# Mutating a nanobody against a bacterial WYL domain protein

The target is a bacterial WYL domain-containing protein, and the sequence used here may be just one domain of it.

Target sequence: MQRQALPPDFEETRDTTAQDLESVPDINLDAVHMLERCMAEYHIAEVDYAEPDDRPATIRIRPAFIRTSKARNLVAWGFPVGADHWIDLRLDRIRDVRDTGEVFQPRW

The binder is a nanobody (VHH) of 113 residues.

Starting design: DVQLVESGGGLVQPGGSLRLSCAASESISSIRFMAWYRQGPGEQRELVAVISSFGTPIYADSVKGRFTISRDNAKNMVYLLMSNLRPEDTAVYYCNRFRRGPWGQGTQVTVSS

A model of the two together, with the target as the first chain:
């Protein structure tokens, strides 16, 4: 199985700090916890997400990791089901997360 | 209400180590995020570390690489292992659920030669 390259802007991100977390008080922590579970168990997550124009979307994703962006947003990176590229999801736009129980093989 | 009792503080020389303990009155296995905070003299309480059941622990920049948060759900304990302590780590340390109150009495850590 060939490993995937890191996201194109990964080097502009950094590890999340306590101060980063405290700066974003409106994160749905139950959803983040479920997303972290999916990352640890290698389960596909179903994410209810608010797009930039507040349009609701449901995204099935193979979640990989959470980092802090250059703009100081907490973002989860992963591969959407059926996609061949990375996406990032801002944690403050995640409305809900469900563990589908479907197992995937991480390529990162 | 979950009662949380901090212990393990004391007086230590710079460069020393301490392990703080947080004992919960109830099972913590259902508590998703546990945290350590500290408050130095005349300062606001600040977040030091956060741990969930699954994710990588998150630390304040000032303690990253020196402090380790861990949890033992079977014993209803949360720990903070502090190494290479510095005078600026002097504070009352508090354990709690992340973004929750009320606060216990904490445990005093004093780093002084």
């Amino acid at each position: 199985m060939q490993r995937q390259a890191l996201p194109p802007d990964f080097e502009e991100t950094r590890d999340t700090t306590a101060q980063d977390l405290e700066s974003v008080p409106d994160i749905n922590l139950d959803a983040v916890h479920m997303l972290e579970r999916c990352m640890a168990e290698y389960h596909i997550a179903e994410v209810d997400y608010a797009e930039p124009d507040d349009r609701p979307a449901t995204i099935r994703i193979r979640p990989a990791f959470i980092r802090t962006s250059k703009a100081r947003n907490l973002v989860a990176w992963g591969f959407p089901v059926g996609a061949d590229h990375w996406i990032d999801l801002r944690l403050d736009r995640i409305r809900d997360v469900r563990d589908t129980g479907e197992v995937f093989q991480p390529r990162w | 209400d979950v009662q949380l009792v901090e212990s393990g503080g004391g007086l230590v020389q710079p460069g020393g180590s301490l392990r703080l303990s947080c004992a919960a009155s109830e099972s913590i296995s259902s508590i998703r995020f546990m945290a350590w905070y500290r408050q130095g003299p005349g300062e606001q309480r600040e977040l030091v570390a956060v741990i969930s059941s699954f994710g990588t622990p998150i630390y304040a920049d000032s303690v990253k690489g020196r402090f380790t948060i861990s949890r033992d759900n079977a014993k209803n304990m949360v720990y903070l292992l502090m190494s290479n302590l510095r005078p600026e780590d002097t504070a009352v340390y508090y354990c709690n659920r992340f973004r929750r109150g009320p606060w216990g009495q904490g445990t005093q850590v004093t780093v002084s030669s």

Residues are numbered sequentially along each chain, not by an antibody scheme. The site includes a largely extended or short-helical stretch of the target from D15 to P25 and a helical surface from L29 to E41. It mixes acidic side chains with nonpolar ones such as L21 and L29.

In the starting design, the binder's CDR1 meets target D30, L29 and H33. CDR2 reaches both the helical surface and target T16 to A18, CDR3 sits by target L21 to P25 and L29, and the framework adds contacts between D15 and E22. Each candidate is made from the best design so far and compared with it. All structures and outcomes here are computed from models of the interface, not measured.

## F54S and Y59L

With F54S and Y59L in CDR2, the candidate is a far poorer predicted binder. No reliable pose emerges, so only the old contacts can guide us. Binder F54 lies across target H33, E36, R37 and A40, a surface that serine is probably too small to cover. Binder Y59 hydrogen-bonds to target A18 backbone to backbone, which leucine could in principle also do. The two effects cannot be separated.

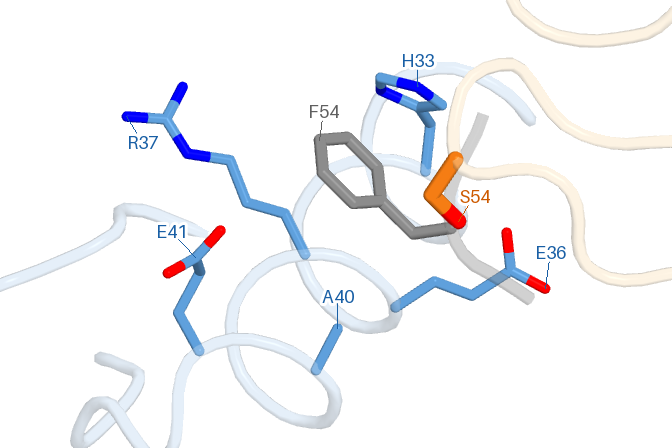
F54S, laid onto the earlier design's pose near target H33, E36, R37, A40 and E41, with the old side chain gray, the new one orange and target residues blue. Dashes in these pictures mark polar contacts in a single prediction; the text follows the consensus of the predictions, so the two can differ.

## F33M, I58V and Y59Q

Combining F33M in CDR1 with I58V and Y59Q in CDR2 gives a much poorer predicted binder, again without a trustworthy pose. Binder F33 rests against target L29 and H33, and binder I58 against T16 and T17. A flexible methionine and a shorter valine may fill these places less well, though the change at 59, beside target A18, could also matter.

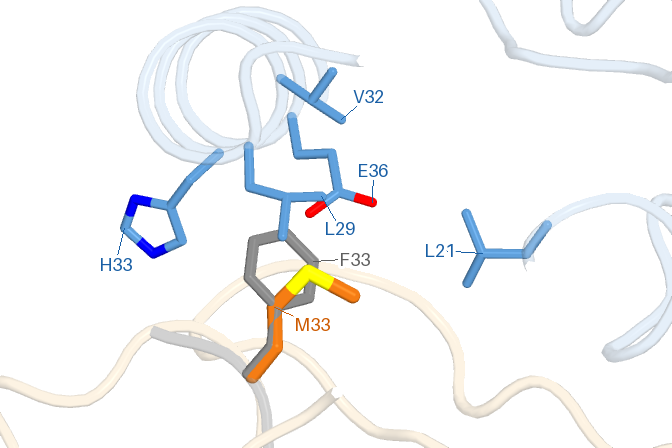
F33M, laid onto the earlier design's pose near target L21, L29, V32, H33 and E36.

## F54Y

F54Y alone makes a better predicted binder. Tyrosine keeps the ring and touches the same target residues, H33, E36, R37 and A40. Its hydroxyl might suit the charged surroundings, but no new contact explains the gain. The mutation is carried forward.

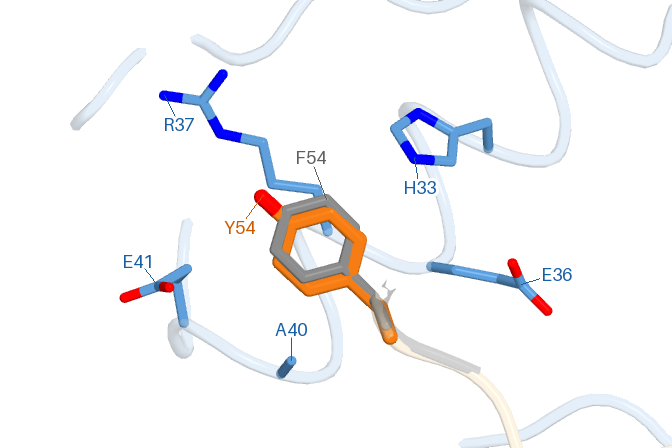
F54Y beside target H33, E36, R37, A40 and E41.

## R32K and R100G

The candidate with R32K in CDR1 and R100G in CDR3 is a better predicted binder. Lysine keeps the salt bridge to target D30 and still lies against D30 and H33, although arginine's hydrogen bond to H33 disappears. Binder position 100 has no steady contact before or after. The contacts do not account for the improvement, and neither mutation can claim it alone. Both are kept.

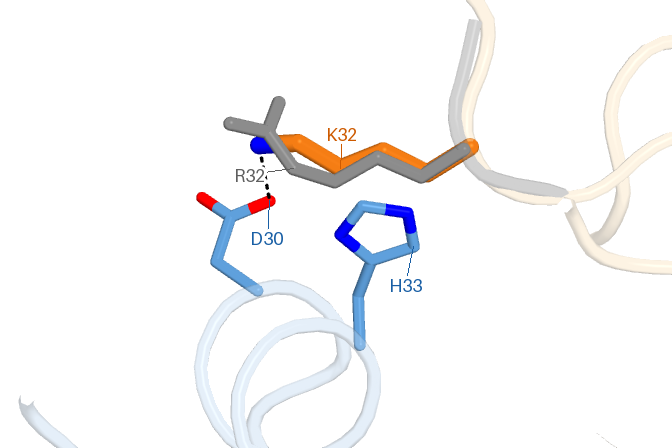
R32K beside target D30 and H33.

## P57E, F98Y and G101T

P57E in CDR2, together with F98Y and G101T in CDR3, yields a poorer predicted binder. The nanobody adopts a different pose. Binder F98 touches target L21 and L29, whereas Y98 here reaches only L29. Binder E57 grazes target L74, where proline made no steady contact, and position 101 stays off the interface. Replacing proline and glycine can reshape loops, so the result says little about tyrosine itself.

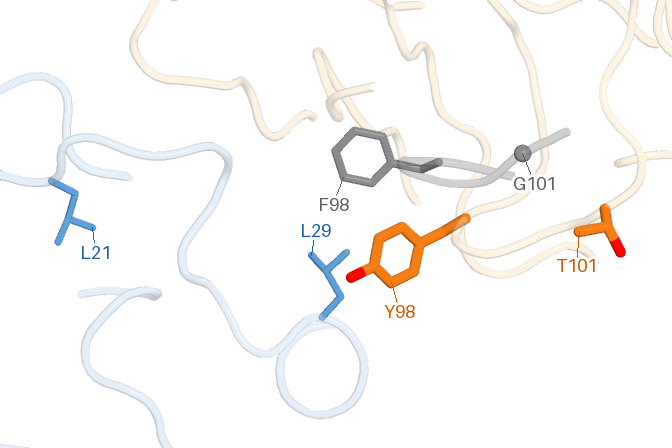
F98Y and G101T, with target L21 and L29.

## S52T and F98L

A poorer predicted binder results from S52T in CDR2 and F98L in CDR3. Threonine keeps serine's hydrogen bond to target E36 and adds some packing there, while leucine still meets target L21 and L29.

Nearby contacts rearrange. Binder F33 moves from target H33 to V32, R99 trades a backbone hydrogen bond at L21 for one at I27, I58 loses T16, and T56 gains a bond to E36. Leucine may fill its place less fully than a ring, but these mixed changes single out no cause.

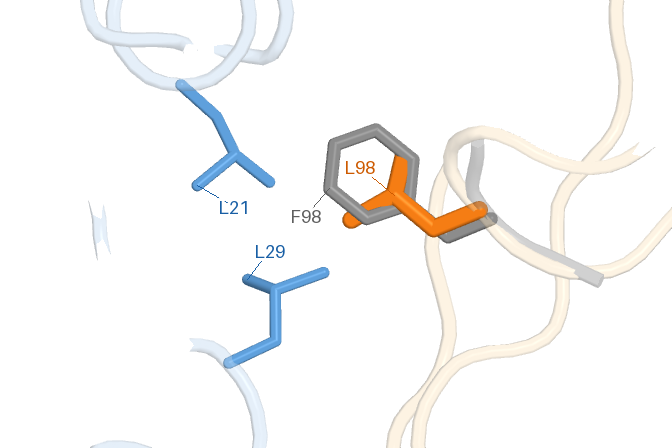
F98L beside target L21 and L29.

## F33N, Y54Q and R99F

This candidate carries F33N, Y54Q and R99F, one in each CDR, and is a far poorer predicted binder. Its placement on the target is uncertain. Smaller polar groups replace the rings that cover target L29 and H33 to A40. Phenylalanine also cannot supply the side-chain hydrogen bonds that binder R99 makes to the backbone of target L21, V24 and P25. Any of these losses could be costly.

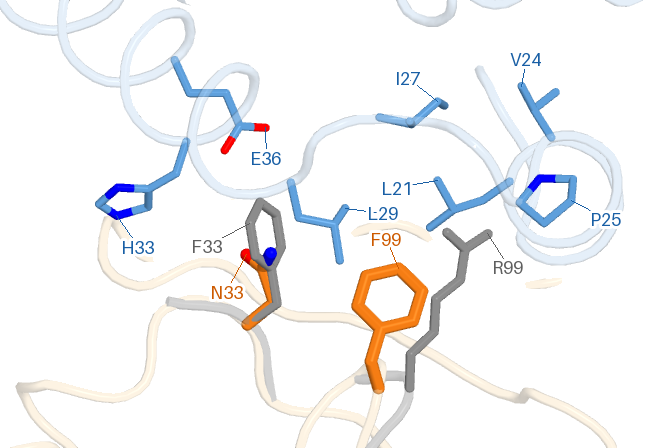
R99F and F33N, laid onto the earlier design's pose near target L21, V24, P25, I27, L29, H33 and E36.

## S52M, S53L and F98Y

With S52M and S53L in CDR2 and F98Y in CDR3, the nanobody is a better predicted binder. Binder M52 gives up serine's hydrogen bond to target E36 and instead nestles against V32 and E36. Binder L53 leans on target H33, which serine only brushed. Binder Y98 keeps L21 and L29 this time, and also contacts and hydrogen-bonds to target E22.

Elsewhere, binder F33 shifts from H33 to V32, Y54 gains E41 and a backbone hydrogen bond to E36, and R99 loses its bond to V24. Fuller nonpolar coverage and the new polar bonds plausibly help, but the credit belongs to the set. All three mutations are carried forward.

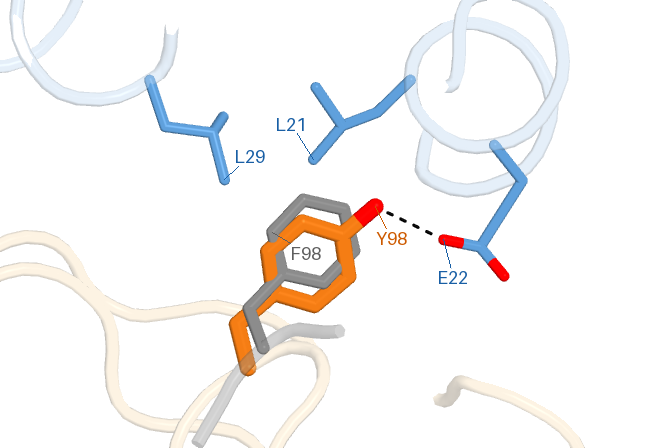
F98Y beside target L21, E22 and L29.

## Y54I

Y54I on its own is a poorer predicted binder. Isoleucine touches only target E36 and R37, giving up H33, A40, E41 and the backbone hydrogen bond to E36. Binder M52 also loses V32 and E36, and G55 loses its bond to E36. Being nonpolar seems insufficient here: a broad ring probably both covers the helix and helps seat the surrounding loop.

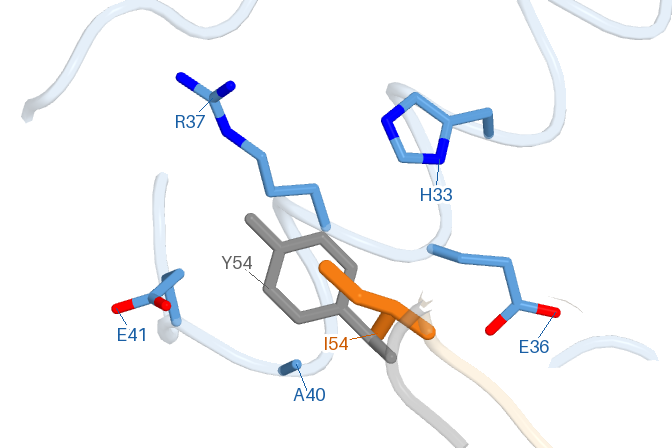
Y54I beside target H33, E36, R37, A40 and E41.

## L53K

After L53K, the candidate is about as good a predicted binder as the best design so far. Lysine still lies against target H33, presumably through its long carbon chain. It adds a backbone hydrogen bond to E36, while binder Y54 loses E41. The position appears to tolerate charge, but with no clear gain, leucine stays.

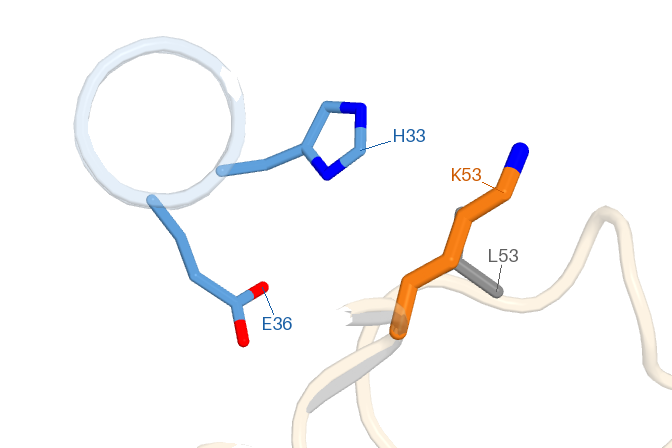
L53K beside target H33 and E36.

## K32T, F33I and L53M

Together, K32T, F33I and L53M make a much poorer predicted binder. Binder T32 still touches target H33 but, being uncharged, cannot form the salt bridge to D30. Binder I33 keeps L29 and loses V32, while M53 preserves the contact with H33. Binder M52 comes away from V32 and E36, and Y54 loses its backbone bond to E36. The CDR1 changes look the likelier causes, though neither is tested alone.

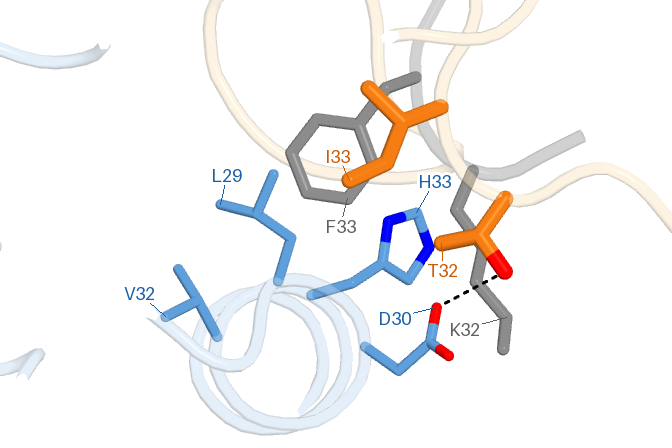
K32T and F33I beside target L29, D30, V32 and H33.

## Y98H

The single mutation Y98H gives a poorer predicted binder. Histidine keeps the hydrogen bond to target E22 and the contact with L21, but no longer packs against E22 or L29. Binder Y54 also loses E41. The polar bond is apparently not enough, and the larger ring may be valuable because it spans both target leucines.

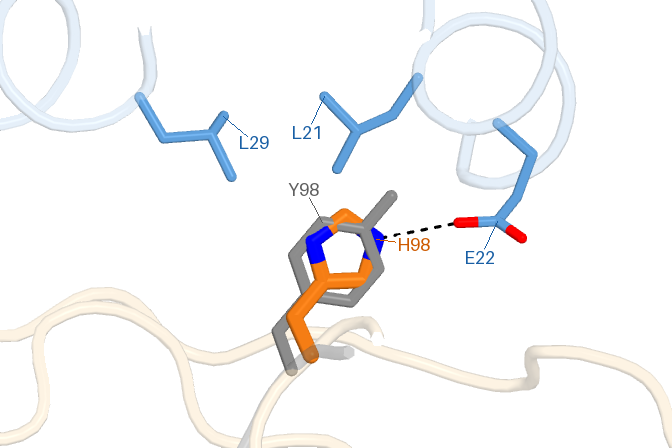
Y98H beside target L21, E22 and L29.

## G55D and R99K

Pairing G55D in CDR2 with R99K in CDR3 produces a far poorer predicted binder. Binder R99 forms a salt bridge with target E22, rests on P25 and hydrogen-bonds to the backbone of L21 and P25. Lysine has the same charge but only skims E22, perhaps because it lacks arginine's broad guanidinium group of hydrogen-bond donors.

Binder D55 loses glycine's backbone bond to target E36, and its negative charge may be repelled there. Binder Y54 loses E36 too, and M52 loses V32. Both regions suffer, so the blame cannot be divided.

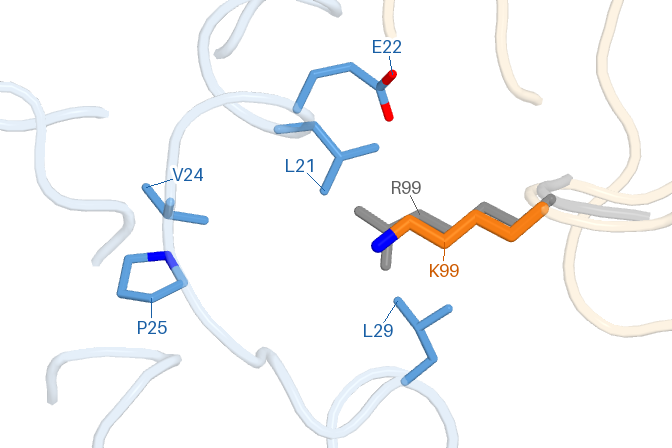
R99K beside target L21, E22, V24, P25 and L29.

## Y54F

Y54F, which restores the original residue, is neither a clearly better nor a clearly poorer predicted binder. Phenylalanine keeps target H33, E36, R37, A40 and the backbone bond to E36, losing only E41. Binder R99 regains its bond to V24. Tyrosine's earlier advantage thus seems to depend on the rest of the design, with the ring mattering more than the hydroxyl. Y54 stays.

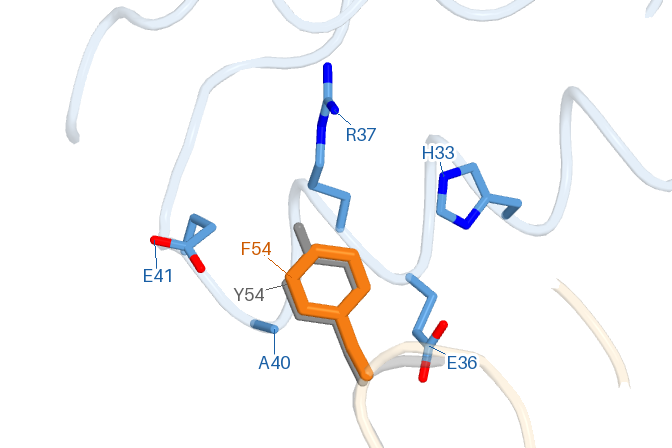
Y54F beside target H33, E36, R37, A40 and E41.

## R99Y

With R99Y as its only mutation, the candidate is a far poorer predicted binder. Tyrosine makes no steady contact, so the salt bridge to target E22 and the bonds to the L21 and P25 backbone vanish. The pose shifts, and binder Y98 loses its bond to E22, D61 its bond to Q19, and Y54 its contact with E41. This suggests that arginine helps hold the whole nanobody in place.

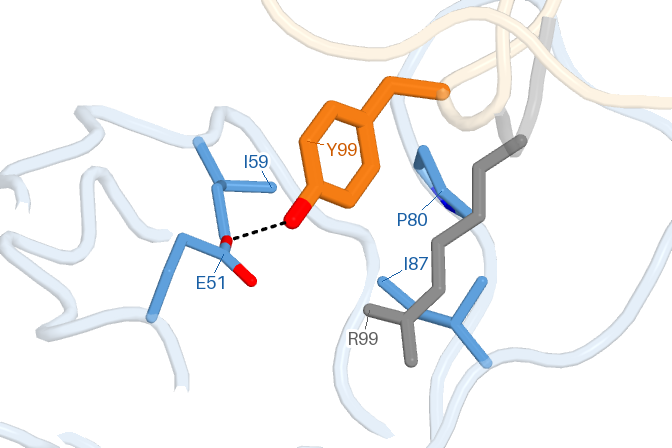
R99Y, with the old binder laid onto the new pose and target E51, I59, P80 and I87 drawn.

## M52S and Y54I

M52S combined with Y54I is a poorer predicted binder. Serine recovers its hydrogen bond to target E36 but does not reach V32, and isoleucine touches only E36. Binder G55 and T56 lose their backbone bonds to E36, and T56 its packing there. New contacts from binder K32 to D30 and F33 to H33 do not compensate. Since Y54I is unfavorable by itself, serine's share is unclear.

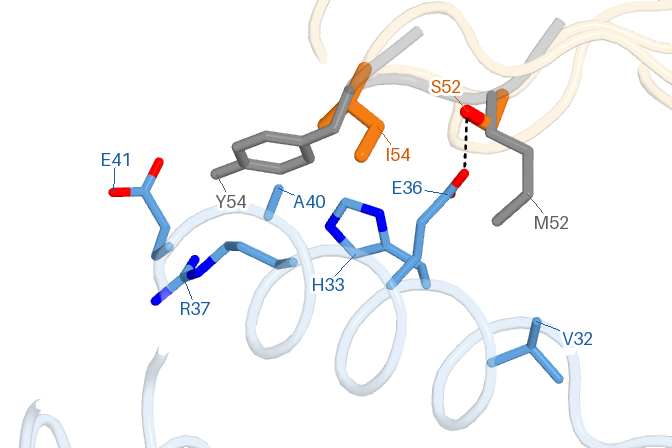
Y54I and M52S beside target V32, H33, E36, R37, A40 and E41.

## The final design

The best design overall carries R32K, S52M, S53L, F54Y, F98Y and R100G. It is a far better predicted binder than the start, and its interface is modelled with confidence.

Final design: DVQLVESGGGLVQPGGSLRLSCAASESISSIKFMAWYRQGPGEQRELVAVIMLYGTPIYADSVKGRFTISRDNAKNMVYLLMSNLRPEDTAVYYCNRYRGGPWGQGTQVTVSS

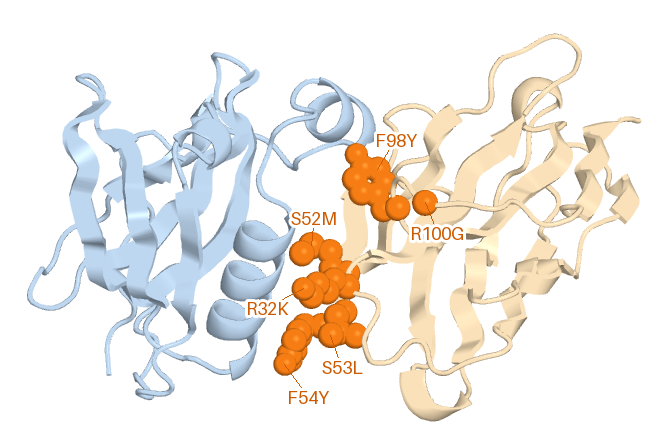
The whole final complex, with the target pale blue, the binder pale orange and side chains that differ from the start as orange spheres.

## What this target wants from a binder

The predictions favor arginine at binder position 99, where it pairs with target E22 and bonds to the neighboring backbone. They favor tyrosine or phenylalanine at 54, covering the helix from H33 to A40. At 98, tyrosine spans target L21 and L29 while bonding to E22, and does better than histidine.

Support for other positions comes mostly from combined mutations. It points to a positive charge at binder 32 facing target D30, phenylalanine at 33 against L29 and V32, methionine at 52 by V32 and E36, and glycine at 55 beside E36. Position 53 accepts leucine or lysine against H33. Binder L47, I58, Y59, D61 and K64 hold the target's D15 to E22 stretch, though their individual worth is untested.

The predictions argue against replacing R99 or swapping the rings at 54 and 98 for smaller side chains. More tentatively, they discourage shrinking F33, removing the charge at 32 or placing an acid next to target E36.